An aspartate on a helix, flanked by other charged residues, is the landmark of this site on a bacterial DUF4174 domain-containing protein. The binder is a nanobody, and both chains are numbered sequentially, without antibody conventions. Nothing here is measured: structures and outcomes alike are computer predictions.

Target, possibly a single domain: MLFKTILVLMVNLISMENINHINDLKWNYRVLVVKNNEEIDLSNKINLFKKEFDERDFIIIYTDGQSSFLNNRTMSNYFTKSVLKKIKNFESSNYLFLIGKDGDLKNSYSSEIQIERIFSDVDKMPMRKFEVLKRIKKKS

Starting nanobody: QVQLVESGGALVQPGGSLRLSCAASGFTGTPSRMRWYRQAPGKEREWVAGMNVLLNETSYEDSVKGRFTISRDDARNTVYLQMNSLKPEDTAVYYCNVFRRRDYWGQGTQVTVSS

The predicted pose of the binder on its target:
Amino acid sequence: MLFKTILVLMVNLISMENINHINDLKWNYRVLVVKNNEEIDLSNKINLFKKEFDERDFIIIYTDGQSSFLNNRTMSNYFTKSVLKKIKNFESSNYLFLIGKDGDLKNSYSSEIQIERIFSDVDKMPMRKFEVLKRIKKKS
Amino acid sequence: QVQLVESGGALVQPGGSLRLSCAASGFTGTPSRMRWYRQAPGKEREWVAGMNVLLNETSYEDSVKGRFTISRDDARNTVYLQMNSLKPEDTAVYYCNVFRRRDYWGQGTQVTVSS
Repeated sequence: MLFKTILVLMVNLISMENINHINDLKWNYRVLVVKNNEEIDLSNKINLFKKEFDERDFIIIYTDGQSSFLNNRTMSNYFTKSVLKKIKNFESSNYLFLIGKDGDLKNSYSSEIQIERIFSDVDKMPMRKFEVLKRIKKKS
Repeated sequence: QVQLVESGGALVQPGGSLRLSCAASGFTGTPSRMRWYRQAPGKEREWVAGMNVLLNETSYEDSVKGRFTISRDDARNTVYLQMNSLKPEDTAVYYCNVFRRRDYWGQGTQVTVSS
């Protein structure tokens, strides 16, 4: 019993450290990729909506174009490359990139976006409508 | 089969405390999110607290911040909701939700806060 408990903990730790590609997040998370640098830092704006992002199964990934960060954890170079490939045009004027649970880029937004617009866009999606029926509506 | 079993709901006086438990079994992988919802009579179900398991990060509905704490015990495969400073408006059926590619729900546990 003690050996099984130790092994399960070790396996869980290894699994958490094995996020190496943005596609590893598919089907469990929606992803918001956010361009941040020393001149533009959107983290405070996003953190005001932590509840709303959490309820929609989001993970927030920050990138400066060289590195990427998941909750202040610096991700691998391979992970960062997969993020930059997914958003397709880091050099654009857009700063926020919405990736659905299927791993597809759904929309992108300027740094001046009202964050509620992202939620409105998600809430129109069929998968999200189904989630709302299961989570918010009176059905168990 | 995945099963979630809540326990710990009770009748308590205002200002009291309760700890809810949700025992999870039958998962074939690590859940991505663990949450508590509640539903008061005549109202829609509302989100109360959540844990992003990947990040070990918690979040709370504004009305429960500072009073409620979500936590997890990996060894027991159990998620908890510690509820302090309970108020009559906290009266509801509390539901455990676990997300792993889809939502899984428990049957609920009744919390009643009344003098």

That aspartate is the target's Asp54, initially met by the binder's Arg33, Arg35 and Ser59. Each candidate is built on the best design so far and compared with it.

What does p.Arg33Ser/p.Arg100Gly, in CDR1 and CDR3, do? It ranks far worse, with no reliable binding pose. Binder Arg33 packs against target Asp54 and Asp57, forms a salt bridge with Asp54, and hydrogen-bonds to the backbone of Asp54 and Phe58. Binder Arg100 only grazes target Asn28. Losing Arg33 seems the likelier cause, though the changes are not separated.

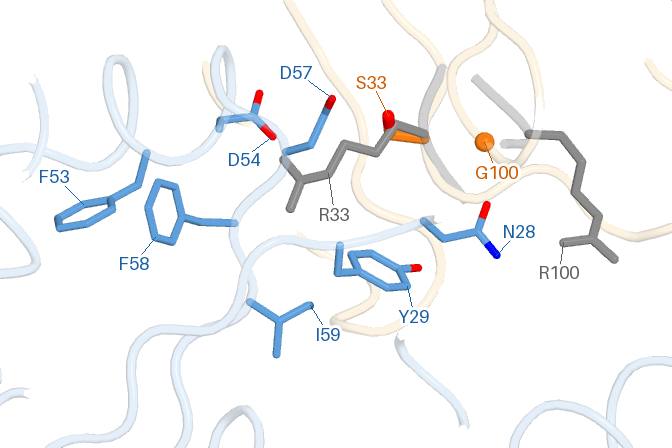
Changes p.Arg33Ser/p.Arg100Gly are overlaid on the earlier pose near target Asn28, Asp54 and Asp57, with old side chains gray, new ones orange and target residues blue. These views use one predicted model apiece and draw its polar contacts as dashes; the text goes by what most predictions agree on, which may be fewer bonds.

How does p.Arg33Asn fare alone? Predicted binding is greatly reduced, and the placement becomes uncertain. Asparagine can donate hydrogen bonds, but probably lacks the reach and charge to replace arginine beside target Asp54.

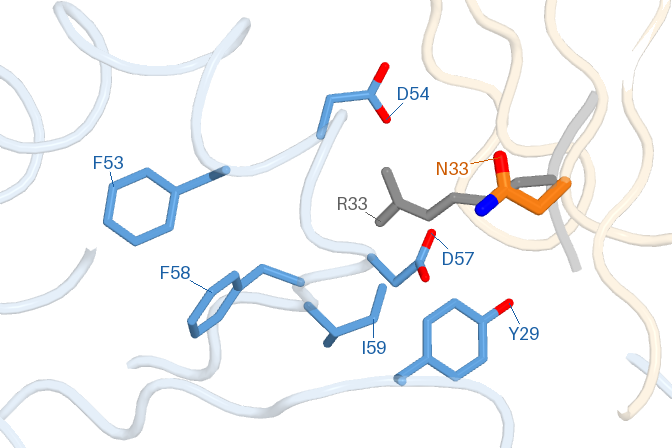
The p.Arg33Asn change is overlaid on the earlier pose near target Asp54, Asp57 and Phe58.

What follows from p.Leu54Val in CDR2? This candidate ranks much lower and has no dependable pose. Binder Leu54 rests against target Tyr29. Valine is also hydrophobic, but may be too short to maintain that packing.

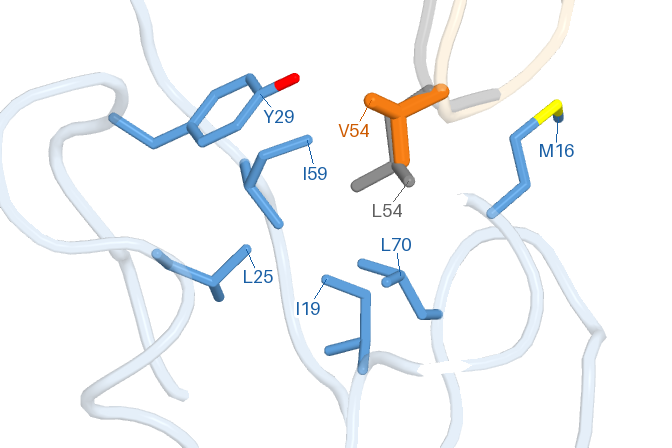
The p.Leu54Val change is overlaid on the earlier pose near target Ile19, Tyr29 and Ile59.

Where does p.Arg33Ile/p.Leu54Asp stand? It ranks far lower, without a trustworthy complex. Isoleucine cannot form the salt bridge to target Asp54, while aspartate puts a charge where leucine lay against target Tyr29. Either could be responsible.

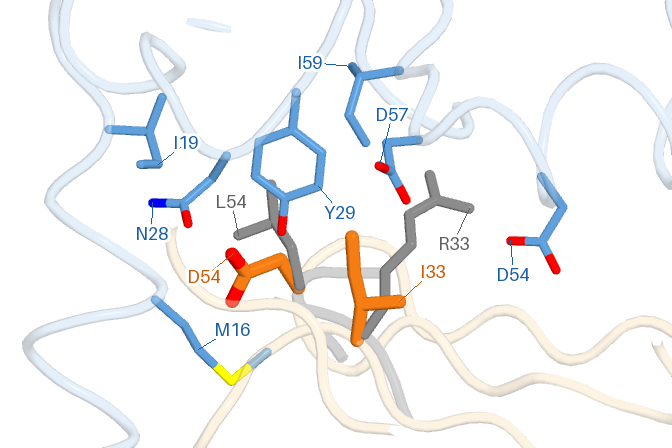
Changes p.Arg33Ile/p.Leu54Asp are overlaid on the earlier pose near target Tyr29, Asp54 and Asp57.

What is the effect of p.Ser59Gly in CDR2? It is predicted to impair binding severely, leaving the pose unresolved. Binder Ser59 hydrogen-bonds to target Asp54. Glycine removes the hydroxyl and makes the backbone more flexible, and both may matter.

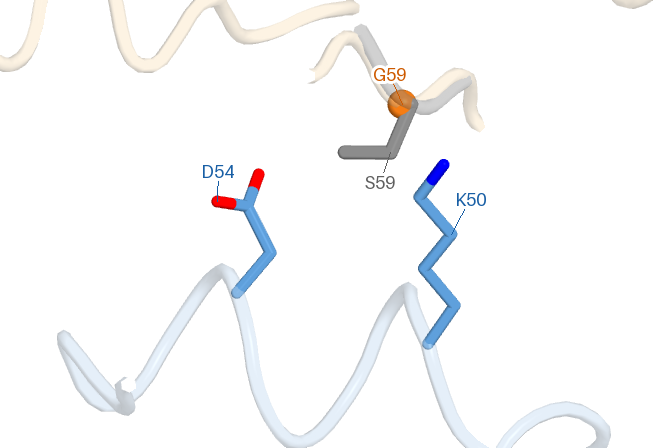
The p.Ser59Gly change is overlaid on the earlier pose near target Lys50 and Asp54.

What about p.Arg33Ile by itself? The candidate ranks much worse, again with no convincing placement. This change therefore suffices for a large drop without any change at binder position 54. A branched hydrocarbon presumably makes a poor partner for the target's carboxylates and backbone oxygens.

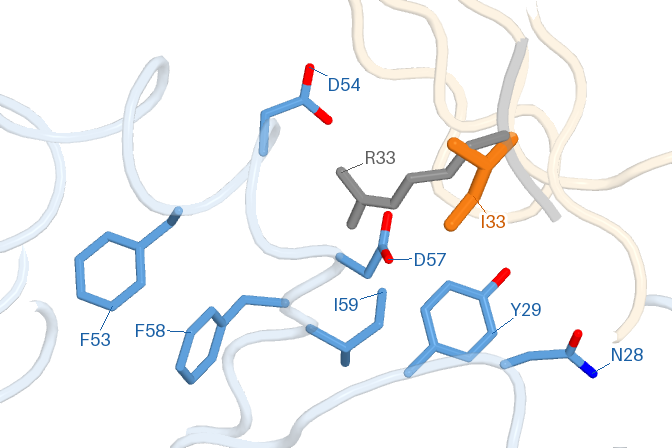
The p.Arg33Ile change is overlaid on the earlier pose near target Asp54, Asp57 and Phe58.

How does CDR1 respond to p.Thr30Phe/p.Arg33Phe? The pair is predicted to diminish binding sharply, and no clear pose emerges. Binder Thr30 has no consistent contact to lose, whereas a ring at position 33 cannot reproduce arginine's polar bonds. The effect of Phe30 alone remains unknown.

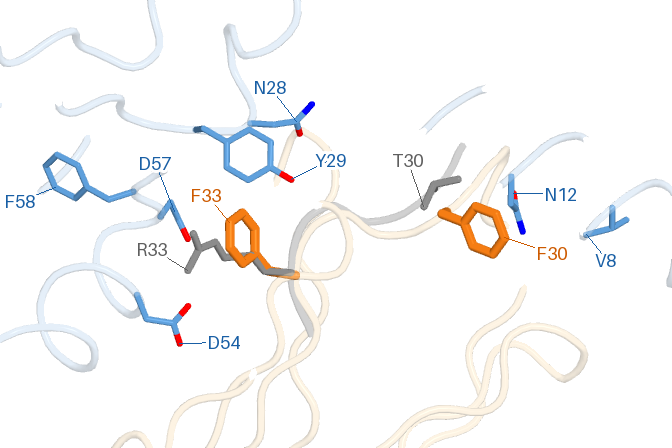
Changes p.Thr30Phe/p.Arg33Phe are overlaid on the earlier pose near target Asn12, Tyr29 and Asp54.

What comes of p.Leu54Ile/p.Asp103Phe, in CDR2 and CDR3? It ranks far worse, and its docking is uncertain. Binder Asp103 packs against target Arg135 and forms a salt bridge with it, which phenylalanine cannot do. Isoleucine also reshapes the side chain facing target Tyr29, so the cause is ambiguous.

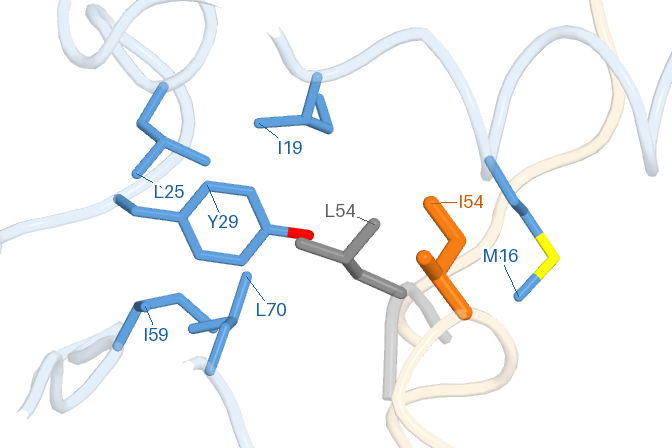
The p.Leu54Ile change is overlaid on the earlier pose near target Ile19, Tyr29 and Ile59.

How does p.Asn52Gln/p.Thr58Pro, within CDR2, compare? It ranks far better and becomes the best design so far, so both changes carry forward. Binder Asn52 brushes target Tyr29, Phe58 and Ile59, and Gln52 brushes just Tyr29 and Ile59. Binder Pro58, like threonine, only skims target Lys50, while binder Leu55 loses its packing on target Ile59.

These contacts do not explain the gain. Proline may stiffen the backbone, or glutamine may reseat the loop, whose Leu54 now lies against target Met16, Ile19 and Ile59. Neither change can be credited alone.

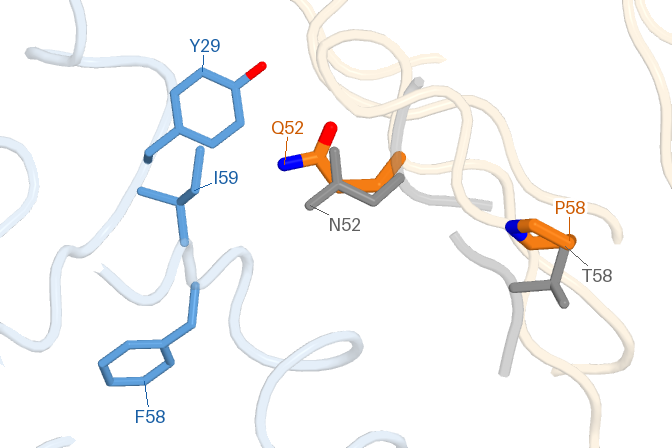
Changes p.Asn52Gln/p.Thr58Pro are shown with target Tyr29, Phe58 and Ile59.

What does p.Leu54Phe do on this background? Predicted binding is reduced. Phenylalanine keeps leucine's contact with target Ile19, but trades Met16 and Ile59 for Leu70 and Arg73. The larger, rigid ring seems to fit this hydrophobic patch less well.

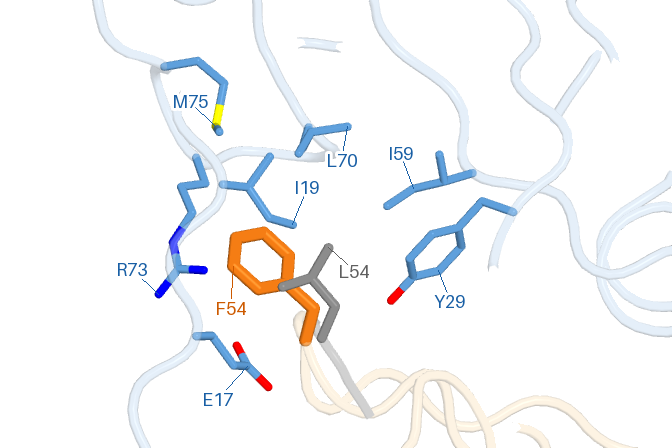
The p.Leu54Phe change is shown with target Ile19, Ile59, Leu70 and Arg73.

Where does p.Leu54Ala/p.Phe99Leu, in CDR2 and CDR3, place? It ranks much lower, with no reliable pose. Alanine removes most of the side chain that meets target Met16, Ile19 and Ile59. Leucine replaces the binder ring lying against target Asn28 and Lys101. Packing could suffer at either spot.

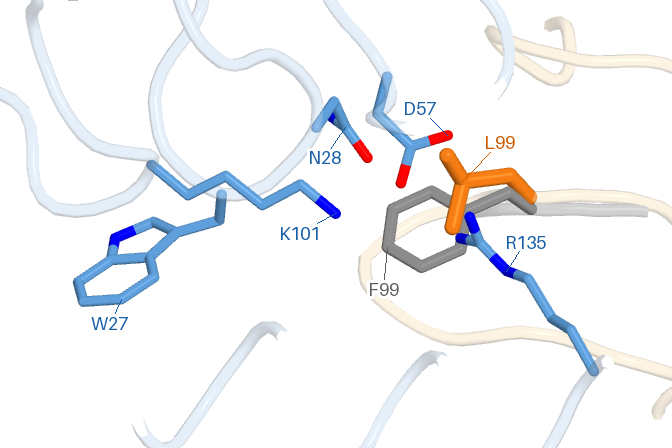
The p.Phe99Leu change is overlaid on the earlier pose near target Trp27, Asn28 and Lys101.

And p.Phe99Leu/p.Asp103Glu, both in CDR3? Predicted binding is heavily reduced, and the arrangement is uncertain. Glutamate retains the charge facing target Arg135, but its extra length may misalign the salt bridge. Both candidates with binder Leu99 fare badly, which suggests the ring matters, though each carries another change.

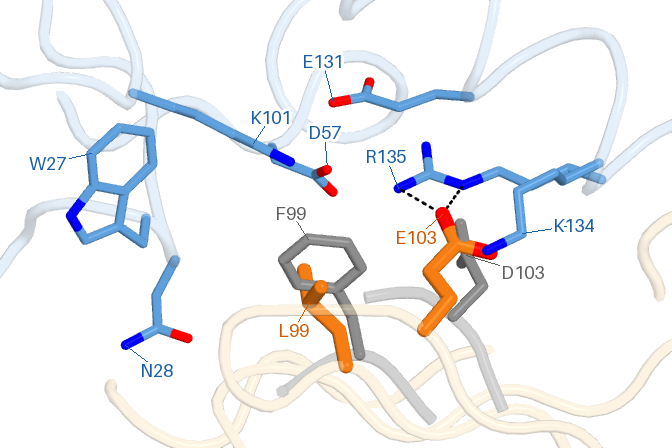
Changes p.Phe99Leu/p.Asp103Glu are shown with target Asn28, Lys101 and Arg135.

What happens with p.Glu57Leu in CDR2? It is predicted to improve binding and is kept, giving a new best design so far. Binder Glu57's salt bridge with target Lys50 gives way to leucine packing against target Asn71. An exposed salt bridge often contributes little, because water competes for both charges.

Elsewhere, binder Arg35 gains a salt bridge and binder Trp47 a hydrogen bond, both to target Asp54. Binder Glu44 now meets target Ile136, while binder Leu55 leaves target Leu70. The benefit may thus come partly from a better-seated interface.

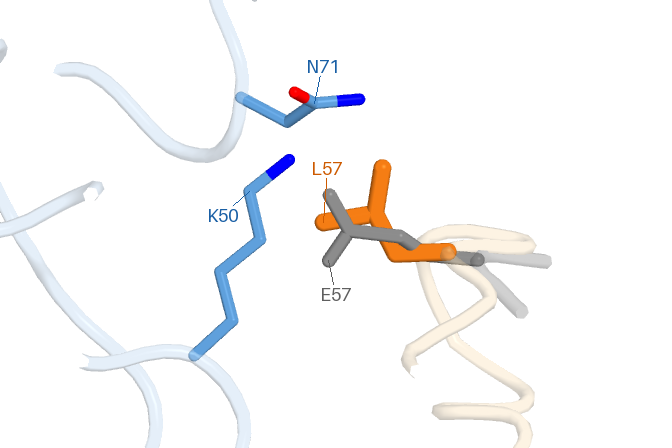
The p.Glu57Leu change is shown with target Lys50 and Asn71.

How does p.Arg33Leu/p.Asp103Asn turn out? It ranks far lower, with no credible pose. The changes neutralize the binder's salt-bridge partners for target Asp54 and Arg135. Earlier single changes at position 33 suggest that losing arginine is enough, so the cost of Asn103 is unclear.

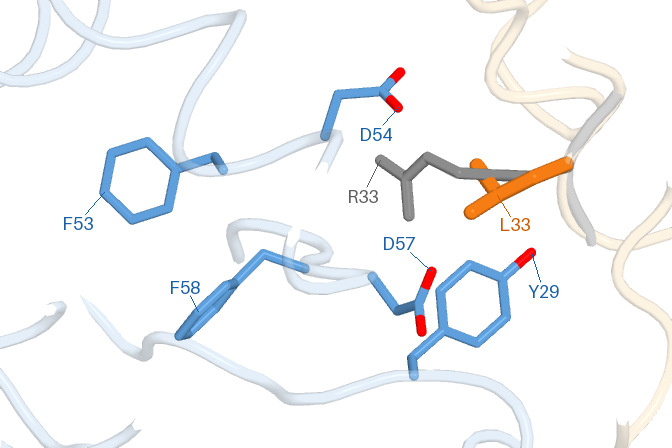
The p.Arg33Leu change is overlaid on the earlier pose near target Asp54, Asp57 and Phe58.

What does p.Leu54Ile do alone? Predicted binding is essentially unchanged, and leucine stays. Binder Leu54 now packs against target Met16, Ile19 and Tyr29. Isoleucine keeps Ile19 and Tyr29 and exchanges Met16 for Ser15 and Ile59, so an aliphatic side chain of equal size apparently serves. This casts suspicion on Phe103 in the earlier pairing, although the background has since changed.

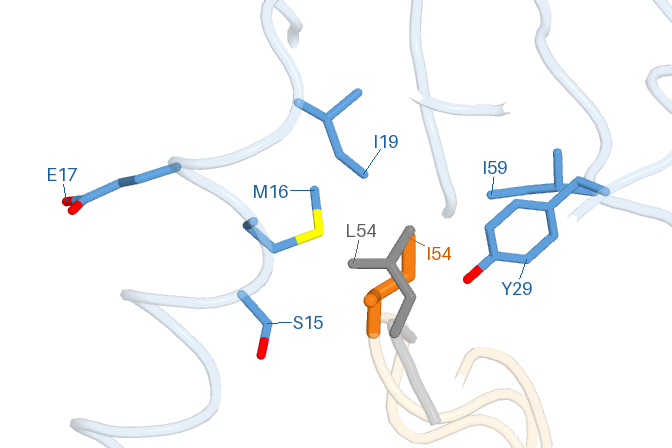
The p.Leu54Ile change is shown with target Ser15, Met16, Ile19, Tyr29 and Ile59.

What is the result of p.Arg33Lys? It ranks far worse. Lysine keeps the salt bridge to target Asp54 and bonds to that residue's backbone, but loses the packing on Asp54 and Asp57 and the bond to the Phe58 backbone. The pose shifts: binder Arg35 loses its salt bridge and backbone bond to target Asp54, and binder Glu44 leaves target Ile136. Charge alone appears insufficient without arginine's broad, flat guanidinium group.

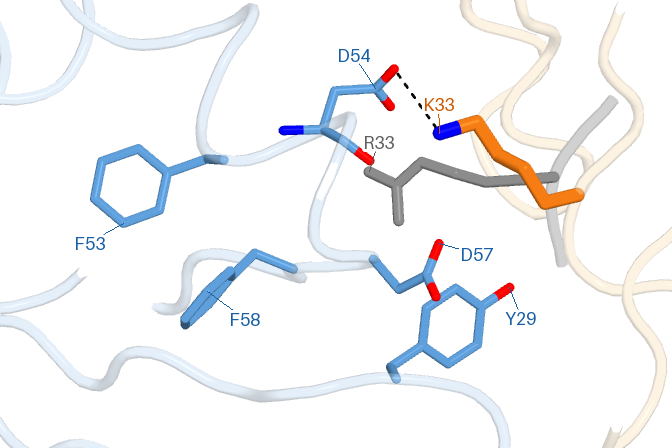
The p.Arg33Lys change is shown with target Asp54, Asp57 and Phe58.

The best design overall carries p.Asn52Gln/p.Glu57Leu/p.Thr58Pro. It ranks far better than the start, and its interface is predicted with confidence.

Final nanobody: QVQLVESGGALVQPGGSLRLSCAASGFTGTPSRMRWYRQAPGKEREWVAGMQVLLNLPSYEDSVKGRFTISRDDARNTVYLQMNSLKPEDTAVYYCNVFRRRDYWGQGTQVTVSS

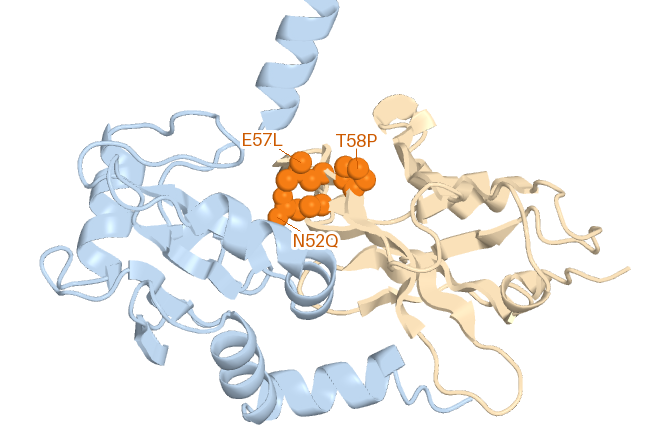
The final complex shows the target in pale blue and the binder in pale orange, with side chains that differ from the start as orange spheres.

The predictions favor a binder that surrounds target Asp54 and Asp57 with polar partners: specifically arginine at position 33 and serine at 59, supported by Arg35 and Trp47. At the target's hydrophobic patch around Met16, Ile19, Tyr29 and Ile59, they favor leucine or isoleucine at binder position 54. Nearby, they prefer Leu57 against target Asn71 to a salt bridge with Lys50, and they favor Gln52 and Pro58 as a pair.

Binder Phe99, against target Asn28 and Lys101, and binder Asp103, against target Arg135, look worth keeping, though neither is changed in isolation. The predictions argue against replacing binder Arg33, even with lysine, against glycine at 59, and against side chains smaller or bulkier than leucine at 54.